The target is the type IV pilus assembly protein PilZ from Oleidesulfovibrio.

Target sequence: MDDRRRRLRVPARYAVHLEYGGSRNRALTLDLSLRGALCIAHPPLPVGAACRFLLTLAEGYELSVDAEVVRAESDETALRFTAMSPETYAHLRNMVELLAGDADGVEAEETVPFQ

Starting binder sequence: EFDEDELLQFLSKLLFLYNQGPKGSKKMERVIRRMRRRFRKNPREVRDFIEELRRRSKNPRIRRFFSLLAKSLE

Modelled complex:
């Protein structure tokens, strides 16, 4: 049978920061895509809040993505990414490809070319 | 115990450093050394996981990264 014990595919968990109202708060991703992230955040951010999603990839380099809270229930905060630099997008895309094991579905997302 | 999520975190860092070219190479060596130490009881599982990711990737640059990484772990 083709069930090589691999149960549900689980996105990698990253310790990140959410910047809102002048404060940086720790959060943990539960999943990540090119369109957004689901995070555990304390306190959860209010729906509609504009925030900045920050992830340190390596010493001296931090991914920075503008985001908006689209759902907040319990300690879960769902973010929609609203803007990022082309360099940040390239790094995020590489990371998502690696995390998903196959990023074809992620690649099918339509993105507006940055000019 | 073999933690795939932890391994993916190492691989994310290595891919980022690989994309920085020569200026990232010393940091890559340190991260590889830490990864080998963390998974020293599971060397075959690490190699198999990297090879599976390589086979599934359709991006030539990422496939090359995994090929080079696998060779450095031999």
């Amino acid at each position: 049978m083709d069930d090589r014990r691999r149960r549900l595919r689980v996105p990698a968990r990253y310790a990140v920061h959410l910047e809102y109202g002048g404060s940086r708060n720790r959060a943990l991703t539960l999943d990540l895509s090119l369109r957004g992230a689901l995070c555990i955040a304390h306190p959860p951010l209010p729906v509609g809040a504009a925030c900045r999603f920050l992830l340190t990839l390596a010493e001296g380099y931090e991914l920075s993505v503008d985001a908006e809270v689209v759902r907040a229930e319990s300690d879960e905060t769902a973010l929609r990414f609203t803007a990022m630099s082309p360099e940040t997008y390239a790094h995020l895309r590489n990371m998502v490809e690696l995390l998903a094991g196959d990023a074809d579905g992620v690649e099918a997302e339509e993105t507006v070319p940055f000019q | 115990e073999f933690d795939e999520d932890e391994l993916l975190q190492f691989l994310s860092k290595l891919l980022f450093l690989y994309n920085q070219g020569p200026k990232g190479s010393k940091k890559m060596e340190r991260v590889i050394r830490r990864m080998r130490r963390r998974f020293r009881k599971n060397p075959r599982e690490v190699r198999d996981f990297i090879e599976e990711l390589r086979r599934r990737s359709k991006n030539p640059r990422i496939r090359r990264f995994f090929s080079l990484l696998a060779k450095s772990l031999e």

Every structure and binding outcome here is a computational prediction, and none comes from an assay.

## Trial 1: position 66

With leucine in place of the binder's Phe66, would you expect stronger or weaker binding? Stronger, by prediction. The starting design cannot be placed reliably on the target, so there are no old contacts to compare. Leu66, in helix 4, rests against the target's Leu98, a natural hydrophobic pairing. This design becomes the incumbent, the best so far, on which the next trial builds.

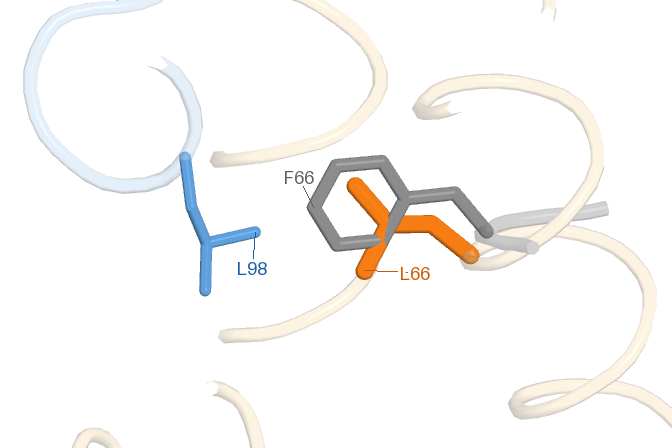
Leucine in place of Phe66 beside target Leu98, with the old side chain gray, the new one orange and the target blue. In every panel, a dashed line is a polar contact in that particular model; the text goes by what most predictions agree on, which may be fewer bonds.

## Trial 2: position 12

Is predicted binding worse or better with valine in place of Ser12? Better. In helix 1, serine hydrogen-bonds to the target's Tyr14, whereas valine nestles against both Tyr14 and Met95. Nonpolar contact seems worth more here than the hydrogen bond, and Val12 is kept.

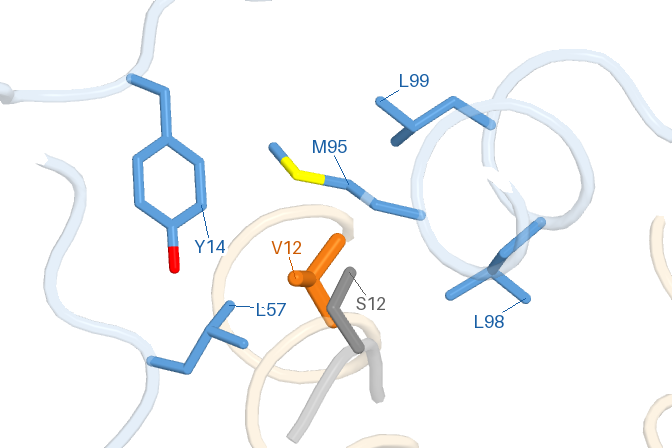
Valine in place of Ser12, with target Tyr14, Met95 and Leu98.

## Trial 3: position 51

If lysine replaced Glu51, would the modelled complex be more or less stable? About equally stable. Neither side chain at this helix 3 position stays in touch with the target, which may be why reversing the charge matters little. The incumbent stands.

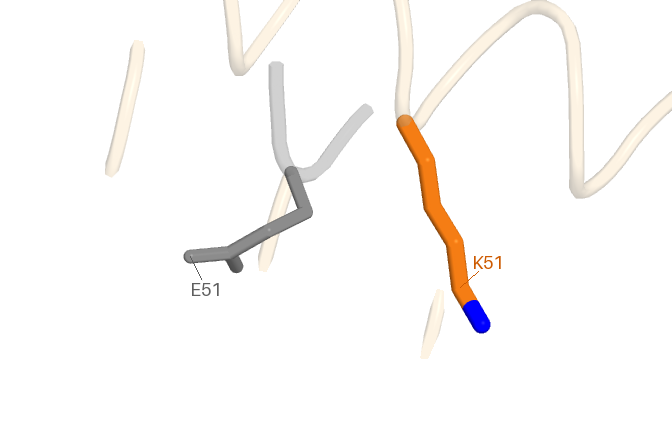
Lysine in place of Glu51, with no target residue near enough to draw.

## Trial 4: position 12

Would leucine in place of Val12 give a stronger or weaker predicted binder? Weaker. Leucine keeps valine's contacts with the target's Tyr14 and Met95 and also reaches Leu98. The extra reach does not pay, perhaps because the larger side chain crowds the site. Valine stays.

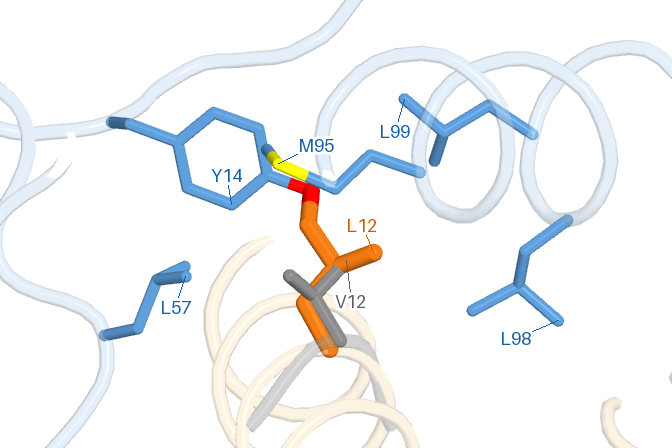
Leucine in place of Val12, with target Tyr14, Met95 and Leu98.

## Trial 5: positions 5, 11 and 57

Is computed binding worse or better with glutamate in place of Asp5, isoleucine in place of Leu11 and alanine in place of Ser57? Neither; essentially unchanged. In helix 1, position 5 trades a salt bridge to the target's Arg13 for simple contact, while Ile11 meets target Leu98 more fully. Loop position 57 still only grazes target Gly101. The binder also shifts, so gains and losses may cancel. None of these mutations is kept.

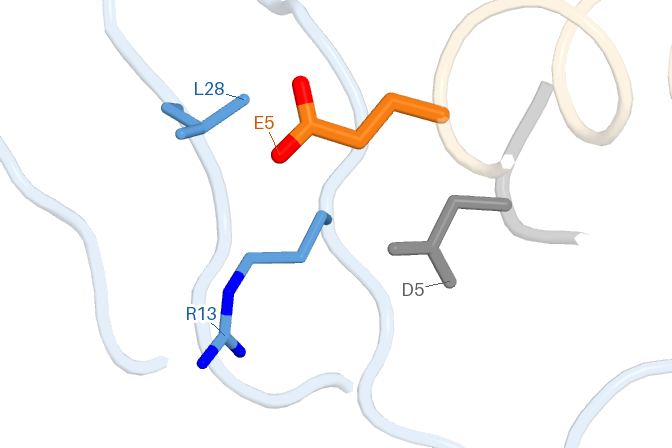
Glutamate in place of Asp5, with target Arg13 and Leu28.

## Trial 6: position 9

With isoleucine in place of Gln9, would the predicted complex be more or less stable? Less stable. Both helix 1 side chains lie against the target's Tyr14, but only glutamine can hydrogen-bond to the backbone of target Arg13. Losing that bond is the likely cost, and Gln9 remains.

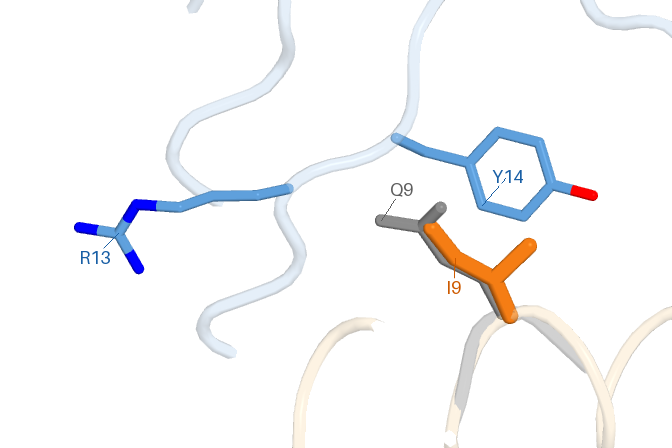
Isoleucine in place of Gln9, with target Arg13 and Tyr14.

## Trial 7: position 13

Would you expect stronger or weaker binding from glutamate in place of Lys13? Stronger, in the model. Lysine only brushes the target's Leu57, while glutamate settles from helix 1 against target Ala58. Elsewhere, the binder's Asn59 loses contact with target Glu97. No new salt bridge explains the gain, but Glu13 joins the incumbent.

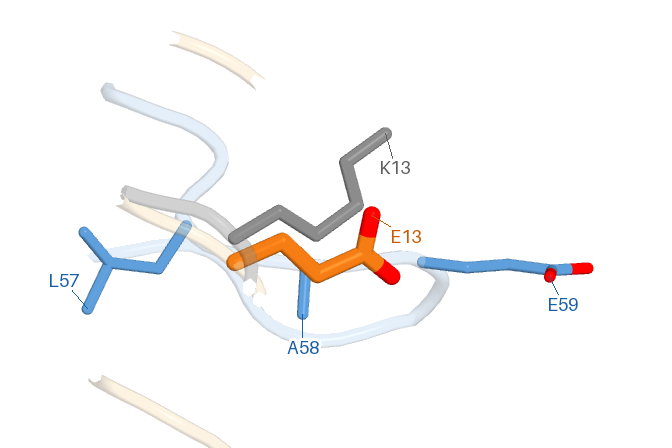
Glutamate in place of Lys13, with target Leu57, Ala58 and Glu59.

## Trial 8: position 12

With Glu13 now present, is predicted binding worse or better with leucine in place of Val12? Worse. Leucine again adds the target's Leu98 to valine's partners, Tyr14 and Met95. The same result in a second background suggests a real size preference, and valine stays.

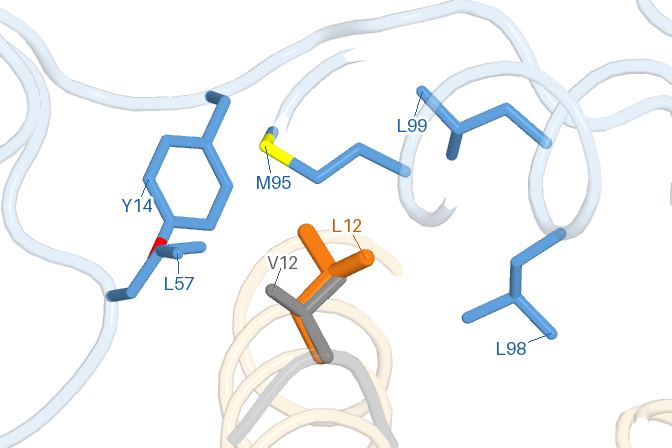
Leucine in place of Val12, with target Tyr14, Met95 and Leu98.

## Trial 9: positions 2, 53 and 57

With leucine in place of Phe2, arginine in place of Leu53 and asparagine in place of Ser57, would the modelled complex be more or less stable? More stable. Position 2, in a loop, has no lasting target contact either way. Leu53 in helix 3 only skims the target's Leu98, but arginine hydrogen-bonds to the backbone of Leu98 and Leu99. Position 57 goes from grazing target Gly101 to bonding with the backbone of Glu97.

These backbone groups lie near the end of a target helix, where carbonyls often welcome donors. The binder's Gln9 also regains its backbone bond, and Val12 reaches target Leu98. Credit cannot be divided, and all three mutations go forward.

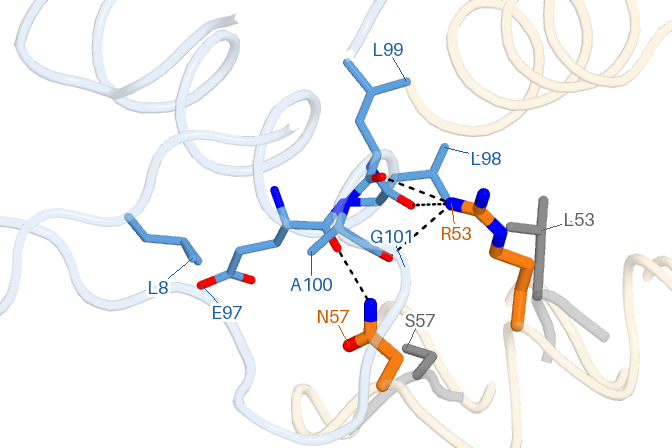
Arginine in place of Leu53 and asparagine in place of Ser57, with target Glu97, Leu98, Leu99 and Gly101.

## Trial 10: position 59

Would serine in place of Asn59 make a stronger or weaker predicted binder? Neither; comparable to before. This loop asparagine hydrogen-bonds to the target's Glu97, which the shorter serine hardly reaches. New contacts, from binder Lys58 to target Asp104 and binder Ile62 to target Leu98, may compensate. The incumbent stands.

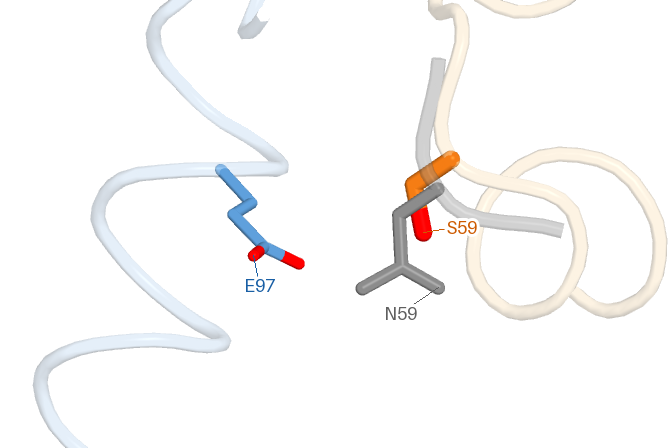
Serine in place of Asn59, with target Glu97.

## Trial 11: position 59

Is computed binding worse or better with lysine in place of Asn59? Neither; about the same. Lysine gives up the hydrogen bond, lies along the target's Glu97 and Ala103, and forms a salt bridge with Glu107. It also nears the like charge of target Arg93, which may offset that attraction. The position appears tolerant, and Asn59 stays.

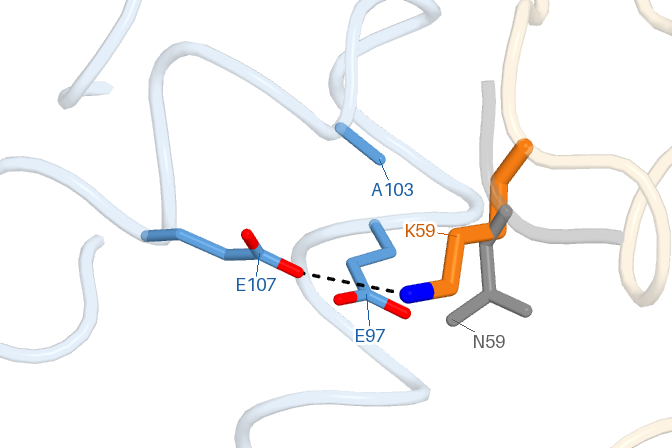
Lysine in place of Asn59, with target Glu97, Ala103 and Glu107.

## Trial 12: position 53

If glycine replaced Arg53, would the predicted complex be more or less stable? Less stable. The hydrogen bonds to the backbone of target Leu98 and Leu99 vanish, and the binder's Val12 loses Leu98. This supports a role for arginine, although glycine may also loosen helix 3. Arg53 is retained.

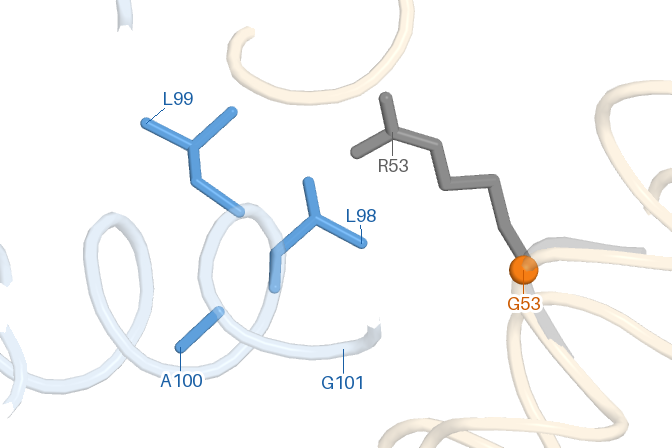
Glycine in place of Arg53, with target Leu98, Leu99, Ala100 and Gly101.

## Trial 13: position 13

Would you expect stronger or weaker binding with histidine in place of Glu13? Much weaker, by prediction. Both residues touch the target's Ala58, though the binder's Val12 slips off target Leu98. These contacts hardly explain so large a drop. Glu13 stays.

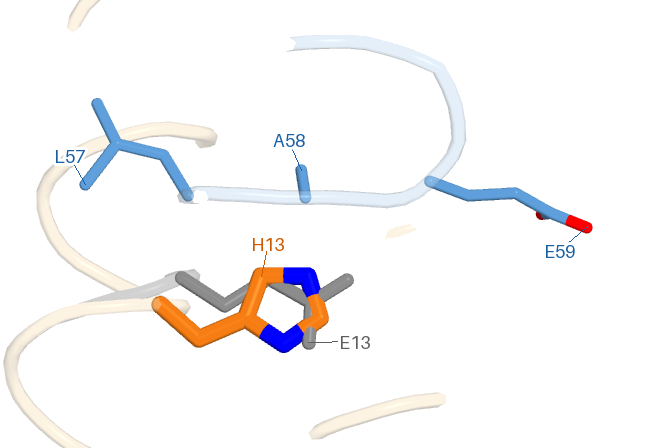
Histidine in place of Glu13, with target Leu57, Ala58 and Glu59.

## Trial 14: position 61

Is modelled binding worse or better with methionine in place of Arg61? Better. Arginine in helix 4 makes no persistent target contact, and methionine only grazes the target's Asn94. Meanwhile, binder Arg53 gains target Gly101, and binder Leu8 eases off target Leu99. The benefit may be indirect, since the new contact is so light. Met61 enters the incumbent.

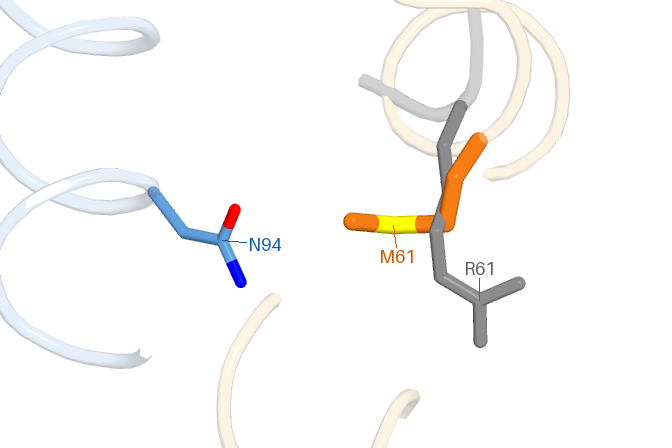
Methionine in place of Arg61, with target Asn94.

## Trial 15: position 12

With glutamine in place of Val12, would the computed complex be more or less stable? Less stable. Valine now sits among the target's Met95, Leu98 and Leu99. Glutamine loses Leu99 but hydrogen-bonds to Tyr14 and the backbone of Met95, while the binder's Lys27 loses its backbone bond to target Glu59. Those new bonds probably fail to repay the burial of a longer, polar side chain. Valine remains.

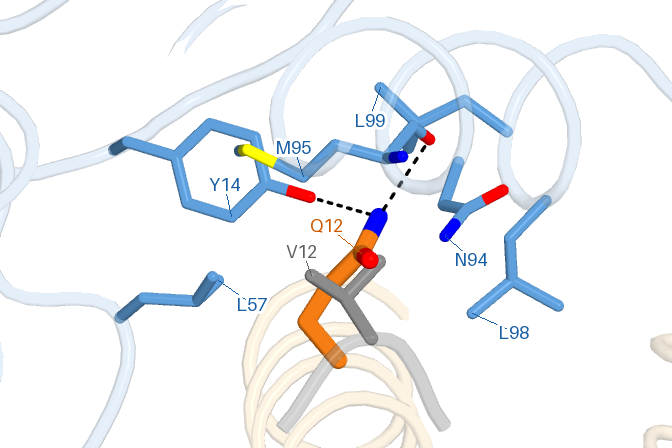
Glutamine in place of Val12, with target Tyr14, Met95, Leu98 and Leu99.

## Trial 16: position 16

Would histidine in place of Phe16 give a stronger or weaker predicted binder? Much weaker. From helix 1, phenylalanine fits against the target's Leu57, Ala58, Tyr61 and His91. Histidine loses His91, and the binder's Val12 loses target Leu98. A smaller, more polar ring likely serves this largely hydrophobic patch poorly, and Phe16 stays.

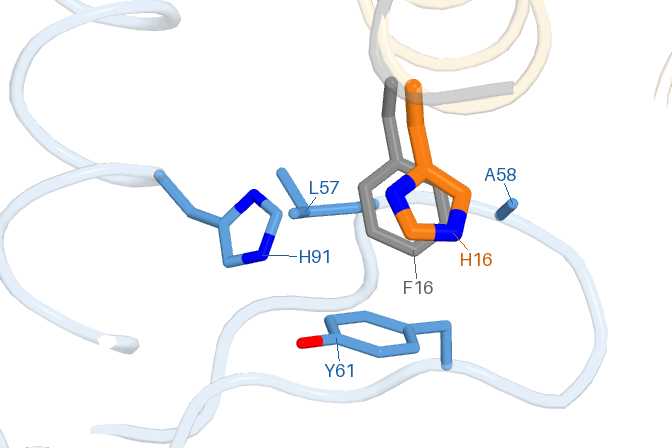
Histidine in place of Phe16, with target Leu57, Ala58, Tyr61 and His91.

## Trial 17: position 12

Is predicted binding worse or better with isoleucine in place of Val12? Worse. Isoleucine keeps the target's Met95 and Leu99 but exchanges Leu98 for Tyr14. It shares valine's branching, so even one extra carbon appears too much. The incumbent stands.

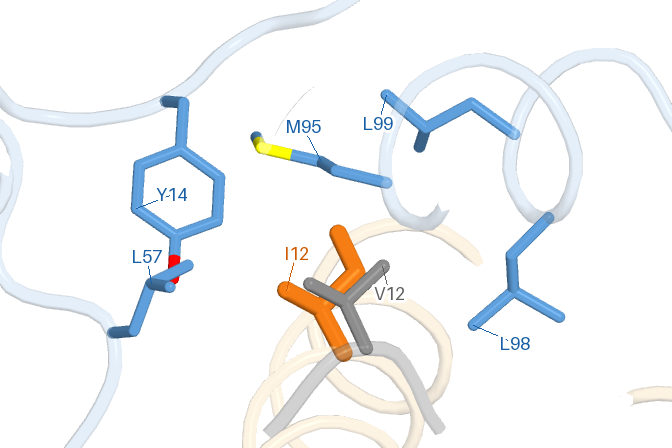
Isoleucine in place of Val12, with target Tyr14, Met95, Leu98 and Leu99.

## Trial 18: position 67

If alanine replaced Ser67, would the modelled complex be more or less stable? About equally stable. Alanine generally suits helices, but neither residue at this helix 4 position engages the target consistently. The mutation is not kept.

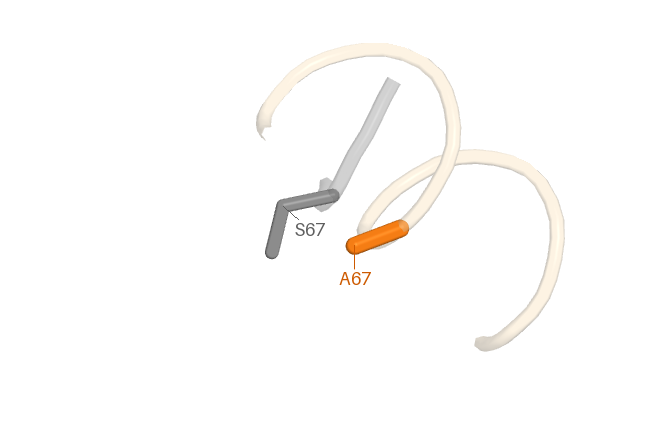
Alanine in place of Ser67, with no target residue near enough to draw.

## Trial 19: position 8

Would you expect stronger or weaker binding from asparagine in place of Leu8? Neither; the prediction is comparable. Leucine in helix 1 only skims the target's Leu98 and Leu99, while asparagine leans on Leu99. The binder's Asp5, Val12 and Ile62 gain contacts as Lys27 and Arg53 lose some, perhaps an even trade. Leu8 stays.

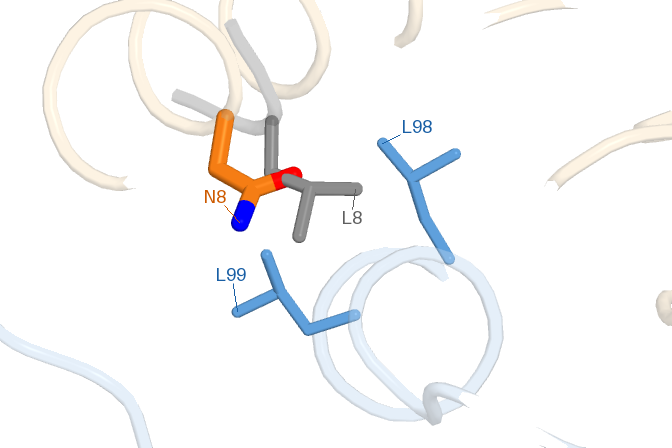
Asparagine in place of Leu8, with target Leu98 and Leu99.

## What the target wants

The best design is the incumbent from trial 14, carrying Leu2, Val12, Glu13, Arg53, Asn57, Met61 and Leu66. It is predicted to bind far better than the start, with a confidently modelled interface.

Final binder sequence: ELDEDELLQFLVELLFLYNQGPKGSKKMERVIRRMRRRFRKNPREVRDFIEERRRRNKNPMIRRFLSLLAKSLE

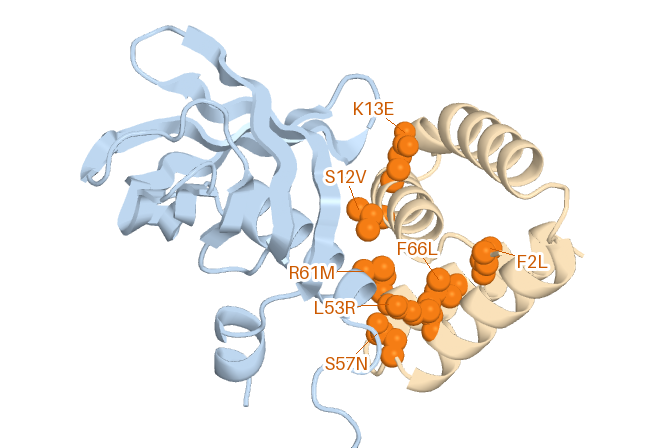
The final complex, with the target pale blue, the binder pale orange and side chains that differ from the start as orange spheres.

The predictions favor a hydrophobic center. The binder's Val12 fits among the target's Met95, Leu98 and Leu99, with binder Leu15 and Leu66 also covering Leu98. Binder Phe16 supplies a nonpolar ring against target Leu57, Ala58, Tyr61 and His91.

Around that center, they favor hydrogen-bond donors aimed at the target's backbone: Gln9 to target Arg13, and Arg53 to target Leu98 and Leu99. The binder's Lys27 and Arg30 also engage target Glu59, though neither is tested by mutation. Glutamate at binder position 13 and methionine at 61 are preferred for less clear reasons, while positions 8, 51, 59 and 67 tolerate the substitutions tried.

The predictions argue against larger or polar residues at binder position 12, histidine at 13 or 16, and removing the donors at 9 and 53. At this interface, they appear to reward a side chain's fit more than its reach.